The target is a phosphotyrosine protein phosphatase I domain-containing protein from Chloroflexota.

Target sequence: MPTVLFICTANMCRSPLAEVIFRDLLRQRGQQSGWQVESAGVFALRGEPATELSRRVAAERRLDLSSHRSKPADAERLQRADLVLVMEPGHRELLLEEHPQFADRVYLLTEMAGESGSVDDPVGTTLENYRQTADRLTELLTRGFDRIRELAVGASNSGGAEAA

Starting minibinder sequence: MSELAKLLKRYLKDRFAGRRLSREERELERKLRNNRDLSPEEREEIYRAVKELKKEMREAGELGKEYAMLIYMERALEEAR

Folding the sequences together gives this model.
């Protein structure tokens, strides 16, 4: 059963949105029961709800973030993940500074869709920017779905052990 | 700036640069990660430092990753009031 872990800075906006959007894409494709989908943050304050605007943007799309609580990208969570998807190159750098053993499973979310670069953090800006962020996440996850499945399922079939 | 705000600034700069944290910075990080366990007095003290530093960085035009993290911290610490 493949596990995908989405990571942003605080686990209060981008990664919770990516989590519920991807889980919904799996449901739409009849694949949800075969997956674990999680999110965490490189600088998470533990136990915080998603931001109000993130919750509102999710609700506009009939997705529910109300039970989300922020959590750190610790070794246990990284170990369980077959694929780790980060929002920015800096997230990968920070993760691998503390946890270099997981280098082979960490990718930019944009790489799943054949792009490079970041999904920008809308915090401190407008609701419209949060909507655009959610739209961007939906686009990347939709276009990158086959690549995400390939990487996550391939890693899961090897017994959860990553290649060196 | 207060001493706590100065420490918070050093912490954010060191953390985002990937530098090794001082003992004081690691203690601050532990408190932030477990903010819901803080006494009301500790929480208020840290909250004031976050607001002070956020204002300082905004006035200096430093609106990058450290500033974004201060917004998240401010919102988290404010909910405890």
């Amino acid at each position: 059963m493949p596990t995908v872990l989405f990571i942003c800075t605080a686990n209060m906006c981008r990664s919770p949105l990516a989590e519920v959007i991807f889980r919904d894409l799996l449901r739409q494709r009849g694949q949800q029961s075969g997956w674990q989908v999680e999110s965490a943050g490189v600088f998470a304050l533990r136990g915080e709800p998603a931001t109000e605007l993130s919750r509102r943007v999710a609700a506009e799309r009939r997705l529910d973030l109300s039970s989300h609580r922020s959590k750190p990208a610790d070794a246990e969570r990284l170990q369980r993940a077959d694929l780790v998807l980060v929002m920015e190159p800096g997230h990968r750098e920070l993760l691998l500074e503390e946890h270099p053993q997981f280098a082979d499973r960490v990718y930019l979310l944009t790489e799943m869709a054949g792009e490079s670069g970041s999904v920008d953090d809308p915090v401190g800006t407008t609701l419209e920017n949060y909507r655009q962020t959610a739209d961007r996440l939906t686009e990347l996850l939709t276009r990158g779905f086959d690549r995400i499945r390939e990487l996550a399922v391939g890693a899961s079939n090897s017994g959860g052990a990553e290649a060196a | 700036m207060s001493e706590l705000a100065k420490l918070l600034k050093r912490y954010l700069k060191d953390r985002f640069a990937g530098r090794r944290l001082s003992r004081e910075e690691r203690e601050l990080e532990r408190k932030l990660r477990n903010n819901r366990d803080l006494s009301p007095e500790e929480r208020e003290e840290i909250y004031r430092a976050v607001k002070e530093l956020k204002k300082e960085m905004r006035e200096a035009g430093e609106l990058g990753k450290e500033y974004a993290m201060l917004i998240y911290m401010e919102r988290a610490l404010e909910e405890a009031r």

All structures and binding outcomes here are computed predictions, not measurements.

## Step 1: Ala76

Mutating binder Ala76 to Gly, in helix 4, is predicted to diminish binding sharply. The alanine rests against target Glu48, whereas glycine only grazes Glu48 and Met12, and binder Met73 loses contact with target Leu45. Removing the methyl group probably costs both a close fit and some helix stability. The starting design remains the parent.

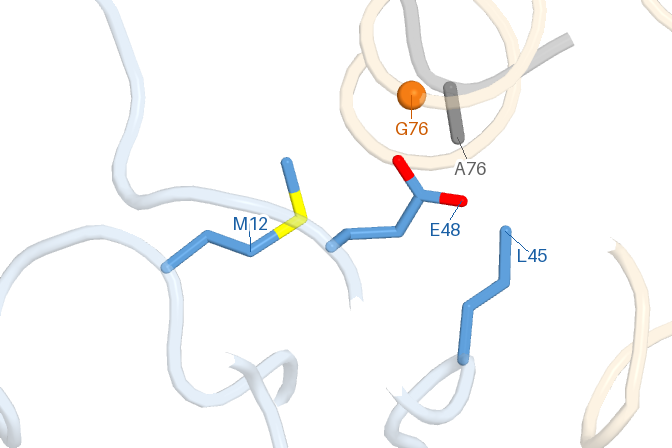
Binder Ala76 to Gly, with the old side chain in gray, the new residue in orange, and target Met12, Leu45 and Glu48 in blue. Only one of the repeated predictions is pictured each time, with dashes for its possible hydrogen bonds; the text counts only contacts that most of the models share.

## Step 2: Lys65 and Met69

Together, Lys65 to Tyr and Met69 to Asp in binder helix 4 are predicted to diminish binding greatly. In the parent, Lys65 hardly reaches target Glu88, while Met69 lies against target Phe43. The variant has no reliable pose to inspect, but placing a carboxylate beside that aromatic ring is a plausible cause. Neither mutation is kept.

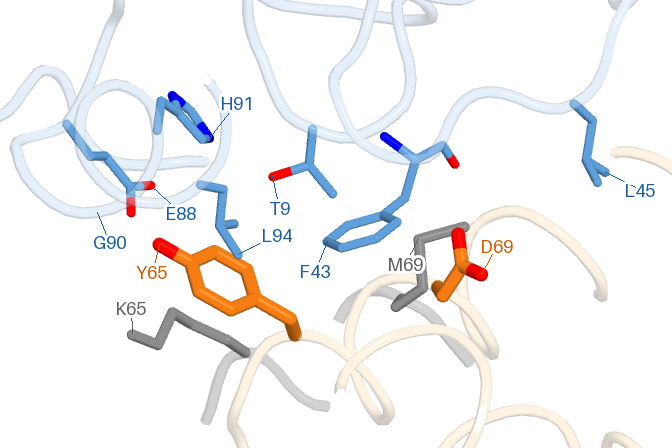
Binder Lys65 to Tyr and Met69 to Asp, with target Phe43, Leu45, Glu88 and Leu94.

## Step 3: Arg15 and Tyr72

This step pairs binder Arg15 to Phe with Tyr72 to Asn, and is predicted to diminish binding severely. Arg15, in helix 1, contacts target Phe43 and forms a salt bridge with Glu98. Tyr72, in helix 4, nestles among target Ala10, Met12, Thr51, Asp121 and Val123 and hydrogen-bonds to Asp121. Asparagine seems too small to fill that space, although the variant cannot be placed with confidence and the two effects are not separated. The parent stands.

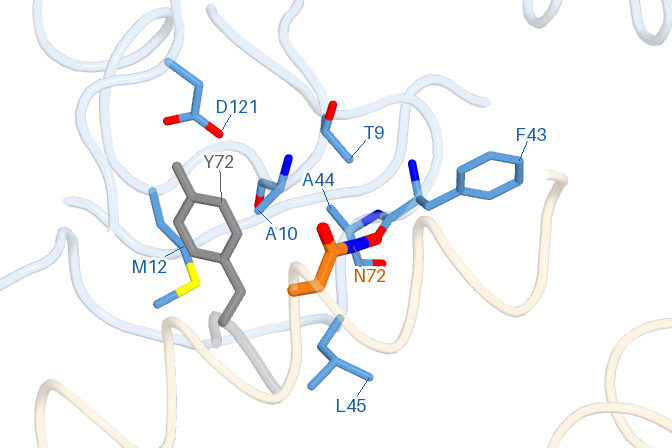
Binder Tyr72 to Asn, with target Ala10, Met12 and Asp121.

## Step 4: Arg33

On its own, Arg33 to Phe in binder helix 2 is predicted to diminish binding greatly. The new ring meets target Phe43, Ala44 and Leu45, but the backbone hydrogen bond from this position to target Arg46 disappears. Binder Asn35 and Met73 also come away from target Leu45. The ring may gain its contacts by disturbing the fit along this target loop, and it is not carried forward.

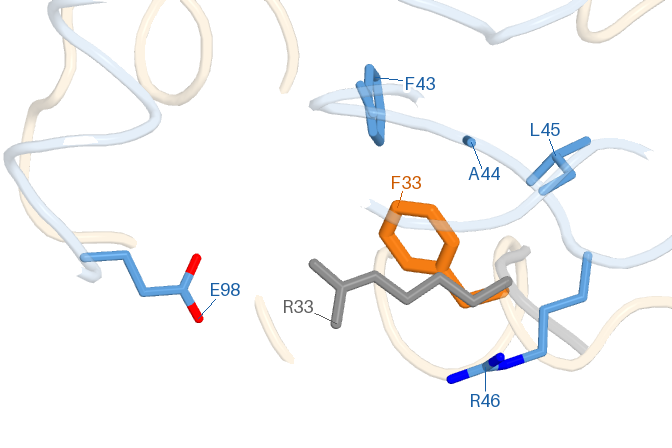
Binder Arg33 to Phe, with target Phe43, Ala44, Leu45 and Arg46.

## Step 5: Arg33 and Arg36

Combining binder Arg33 to Ile with Arg36 to Tyr is predicted to diminish binding. Ile33 preserves the backbone bond to target Arg46. In the following binder loop, Tyr36 still bonds to the backbone of target Gly47, but a neutral hydrogen bond replaces the salt bridge to Glu48. Binder Asn35 loses its hold on target Leu45 and Glu48, so weaker pairing with that acid may contribute. The parent is unchanged.

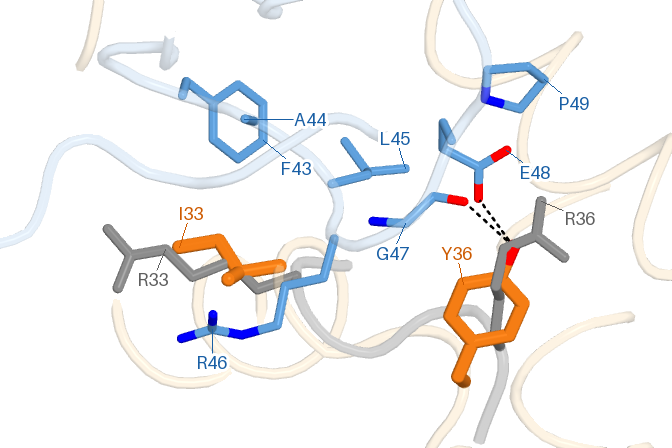
Binder Arg33 to Ile and Arg36 to Tyr, with target Leu45, Arg46, Gly47 and Glu48.

## Step 6: Arg15 and Met69

With binder Arg15 to Lys and Met69 to Glu, binding is predicted to diminish steeply. No dependable pose emerges. Lysine keeps the charge that pairs with target Glu98, whereas glutamate puts an acid where methionine meets target Phe43. As in step 2, the likely lesson is that position 69 needs a hydrophobic side chain, though neither step isolates it. Both mutations are dropped.

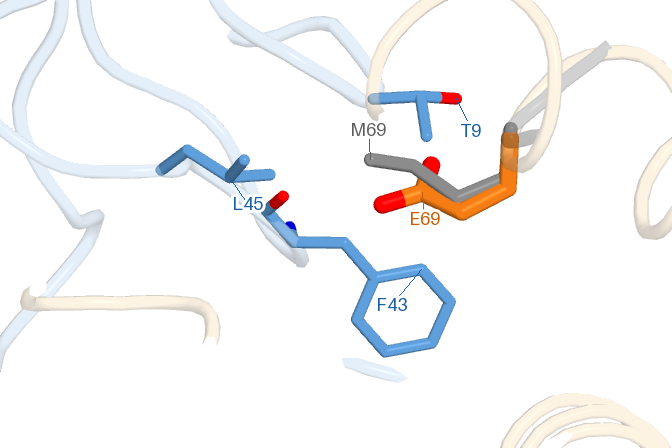
Binder Met69 to Glu, overlaid on the parent's pose, with target Thr9, Phe43 and Leu45.

## Step 7: Arg33 and Arg36

Binder Arg33 to Phe, now with Arg36 to Lys, is predicted to diminish binding. Phe33 again touches target Phe43 and gives up the backbone bond to Arg46. Lys36 retains the salt bridge to target Glu48 but loses the contacts with Gly47, and binder Asn35 no longer bonds to Glu48. These missing hydrogen bonds could account for the decline, though not for its being milder than in step 4. The parent stays.

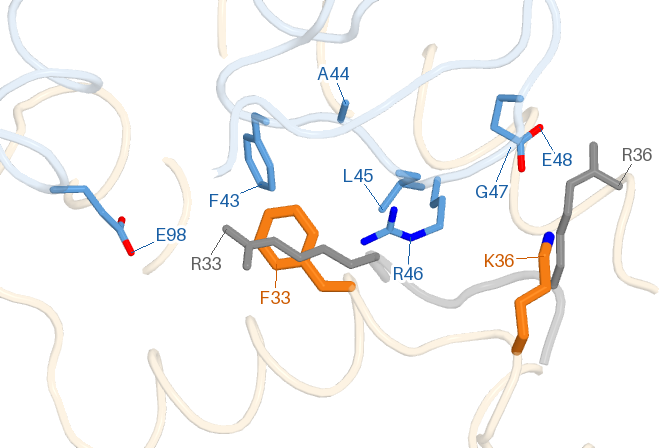
Binder Arg33 to Phe and Arg36 to Lys, with target Phe43, Arg46, Gly47 and Glu48.

## Step 8: Ile71 and Arg75

Ile71 to Gln and Arg75 to Gln, both in binder helix 4, are predicted to leave binding about the same. Position 71 loosens its contact with target Val123, and position 75 only skims the target before and after. The contact between binder Met73 and target Leu45 vanishes here too, so its loss alone is unlikely to explain the earlier declines. The pair is not adopted.

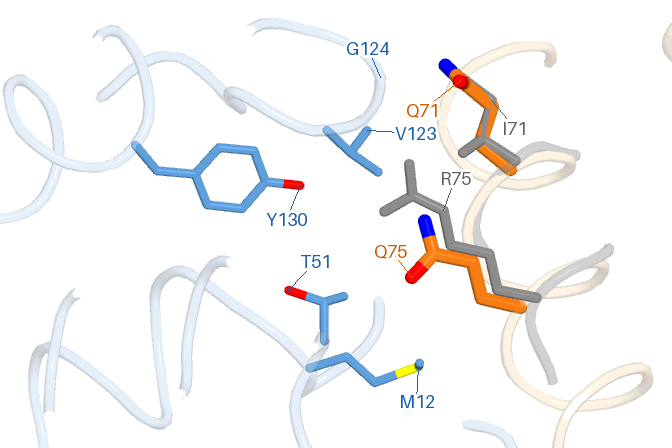
Binder Ile71 to Gln and Arg75 to Gln, with target Thr51, Val123, Gly124 and Tyr130.

## Step 9: Arg33 and Met69

Changing binder Arg33 to Asp and Met69 to Thr is predicted to diminish binding drastically. The pose is too uncertain to yield contacts. Threonine may be too short to reach target Phe43, and aspartate, a poor helix former, may unsettle the backbone that pairs with target Arg46. Either could be responsible, and neither is kept.

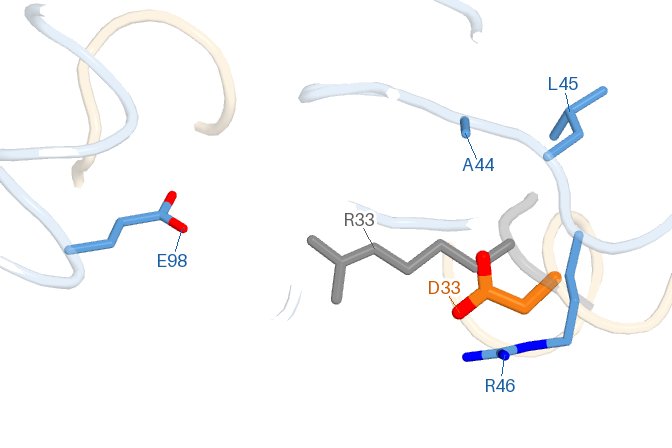
Binder Arg33 to Asp, with target Ala44, Leu45, Arg46 and Glu98.

## Step 10: Arg15 and Ala68

Binder Arg15 to Phe, this time with Ala68 to Lys, is predicted to boost binding. Phe15 trades the salt bridge to target Glu98 for a hydrophobic patch made of Val42, Phe43 and Leu94. In helix 4, where alanine only brushes target Val123, Lys68 lies along Val123 and Asp121 and bonds to the Asp121 backbone. Binder Leu32 and Arg33 close in on target Phe43 as binder Phe16 leaves it, and Arg33 adds a bond to the backbone of target Val42.

Both mutations enter the new parent. Since Phe15 is accommodated here, the loss of Tyr72 becomes the likelier cause of the result in step 3.

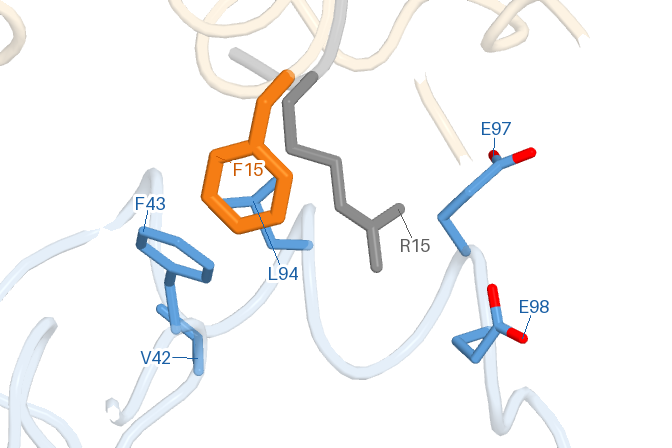
Binder Arg15 to Phe, with target Val42, Phe43, Leu94 and Glu98.

## Step 11: Glu29 and Arg36

Binder Glu29 to Tyr plus Arg36 to Val is predicted to diminish binding heavily. Tyr29, in helix 2, makes fuller contact with target Phe43, but Val36 forms neither the bond to target Gly47 nor the salt bridge to Glu48. Binder Arg33 also loses its contacts with target Val42 and Phe43. The extra aromatic packing apparently cannot make up for these losses, so the parent from step 10 is retained.

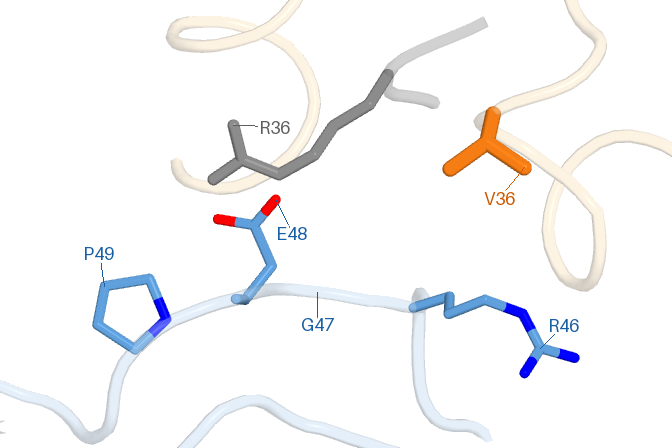
Binder Arg36 to Val, with target Arg46, Gly47, Glu48 and Pro49.

## Step 12: Arg75

The single binder mutation Arg75 to Glu is predicted to boost binding. Arginine scarcely meets target Thr51, whereas glutamate settles against it and accepts a hydrogen bond from the backbone of target Glu52. Elsewhere, binder Phe16 reaches target Leu94, and binder Glu79 no longer sits close to the like charge of target Glu48. The gain may reflect both the local fit and these shifts. Glu75 joins the parent.

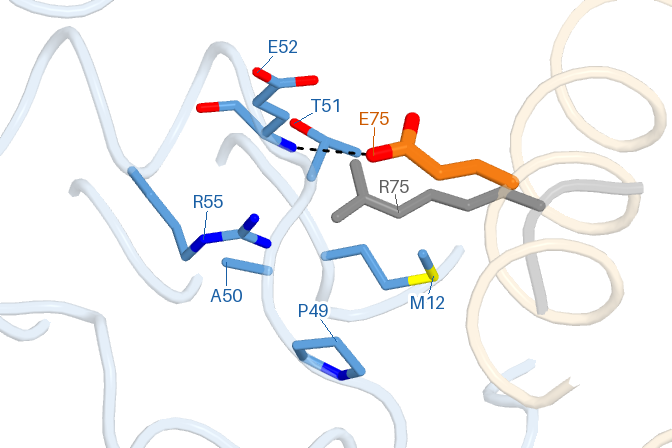
Binder Arg75 to Glu, with target Met12, Thr51, Glu52 and Arg55.

## Step 13: Glu79

Predicted binding is essentially unchanged by Glu79 to Arg, near the end of binder helix 4. Glutamate has only a glancing contact with target Pro49, while arginine leans on it and forms a salt bridge with target Glu48. An ion pair at the rim may earn little because water competes for both charges. The parent keeps Glu79.

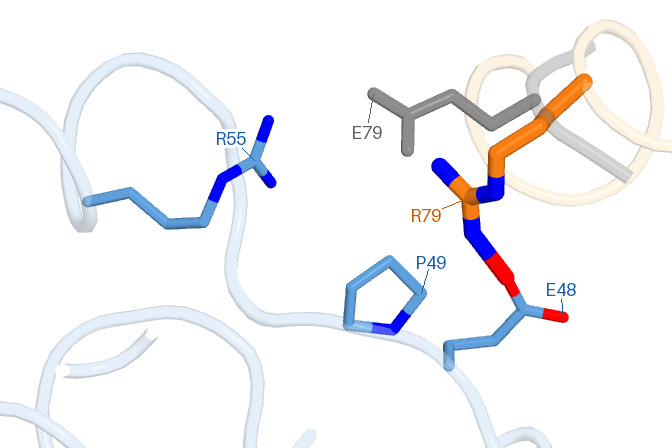
Binder Glu79 to Arg, with target Glu48, Pro49 and Arg55.

## Step 14: Tyr11 and Glu75

Made together, binder Tyr11 to Phe and Glu75 to Ile are predicted to boost binding. Position 11, in helix 1, stays against target Phe43 while shedding its hydroxyl. Ile75 exchanges the contacts with target Thr51 and Glu52 for packing against Met12. Target Leu45 gains binder Met69 and Ala76 as neighbors and loses Asn35. A more hydrophobic interface is a reasonable explanation, though the credit cannot be divided. This variant becomes the parent.

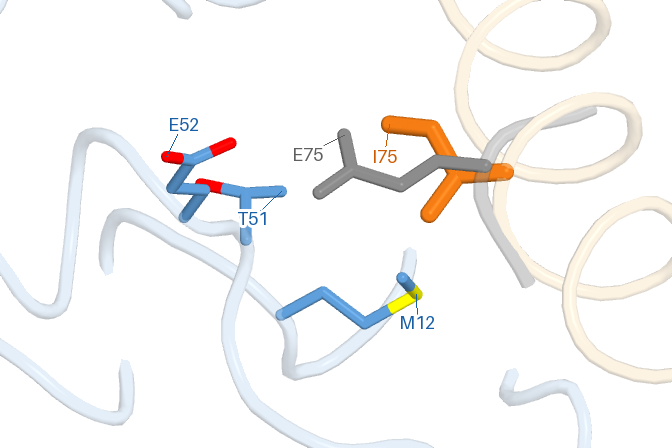
Binder Glu75 to Ile, with target Met12, Thr51 and Glu52.

## Step 15: Lys68

Reverting binder Lys68 to Ala is predicted to make little difference to binding. Alanine loses the bond to the backbone of target Asp121 and most of the contact with Asp121 and Val123. Binder Met69 and Ala76 slip off target Leu45, while binder Ile71 picks up target Gly124. Lysine thus looks dispensable here, which suggests that Phe15 supplies most of the gain in step 10. The parent retains Lys68.

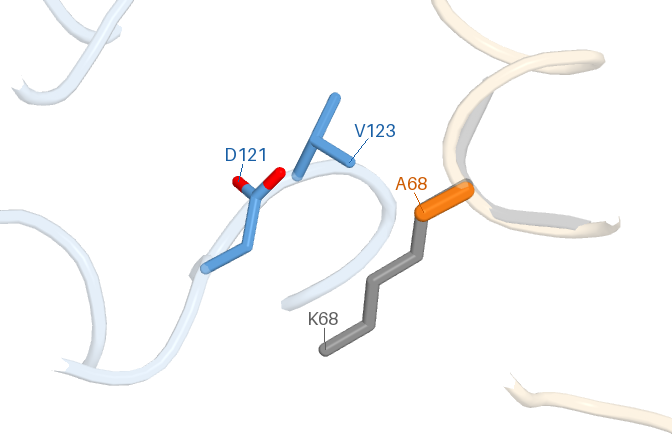
Binder Lys68 to Ala, with target Asp121 and Val123.

## What the predictions favor

The best design is the parent from step 14, which carries Tyr11 to Phe, Arg15 to Phe, Ala68 to Lys and Arg75 to Ile. Its interface is modelled with confidence, and the mutations together are predicted to boost binding greatly over the start.

Final minibinder sequence: MSELAKLLKRFLKDFFAGRRLSREERELERKLRNNRDLSPEEREEIYRAVKELKKEMREAGELGKEYKMLIYMEIALEEAR

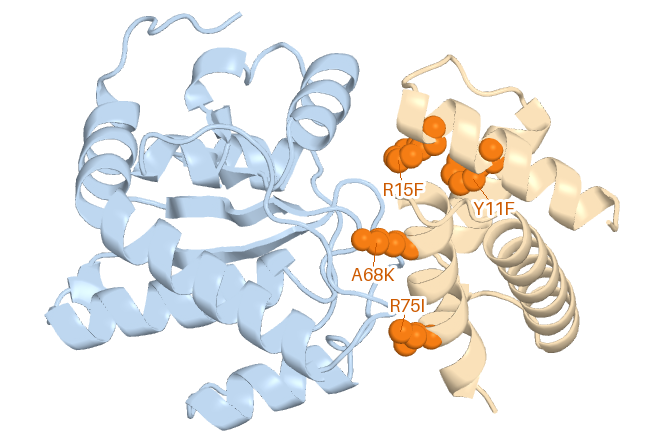
The whole final complex, with the target in pale blue, the binder in pale orange and the side chains that differ from the start as orange spheres.

The predictions favor a largely hydrophobic enclosure for target Phe43, built from binder Phe11, Phe15, Leu32, Met69 and Met73, with Phe15 extending to target Leu94. On helix 4, they favor a large aromatic at position 72, where tyrosine fills the site around target Ala10, Met12, Cys13 and Val123 and bonds to Asp121. Alanine suits position 76, beside target Leu45 and Glu48. Position 75 does better with a side chain that engages the target, either glutamate or, alongside Phe11, isoleucine.

Target Arg46, Gly47 and Glu48 call for polar partners. The binder supplies these through the backbone of Arg33, hydrogen bonds from Asn34 and Asn35, and Arg36, which offers both a hydrogen bond and a salt bridge. Binder positions 68, 71 and 79 appear more tolerant.

The clearest binder changes to avoid are glycine at 76 and phenylalanine at 33. On the less direct evidence of paired mutations, the predictions also disfavor an acidic or short polar residue at 69, shrinking Tyr72, and replacing Arg36.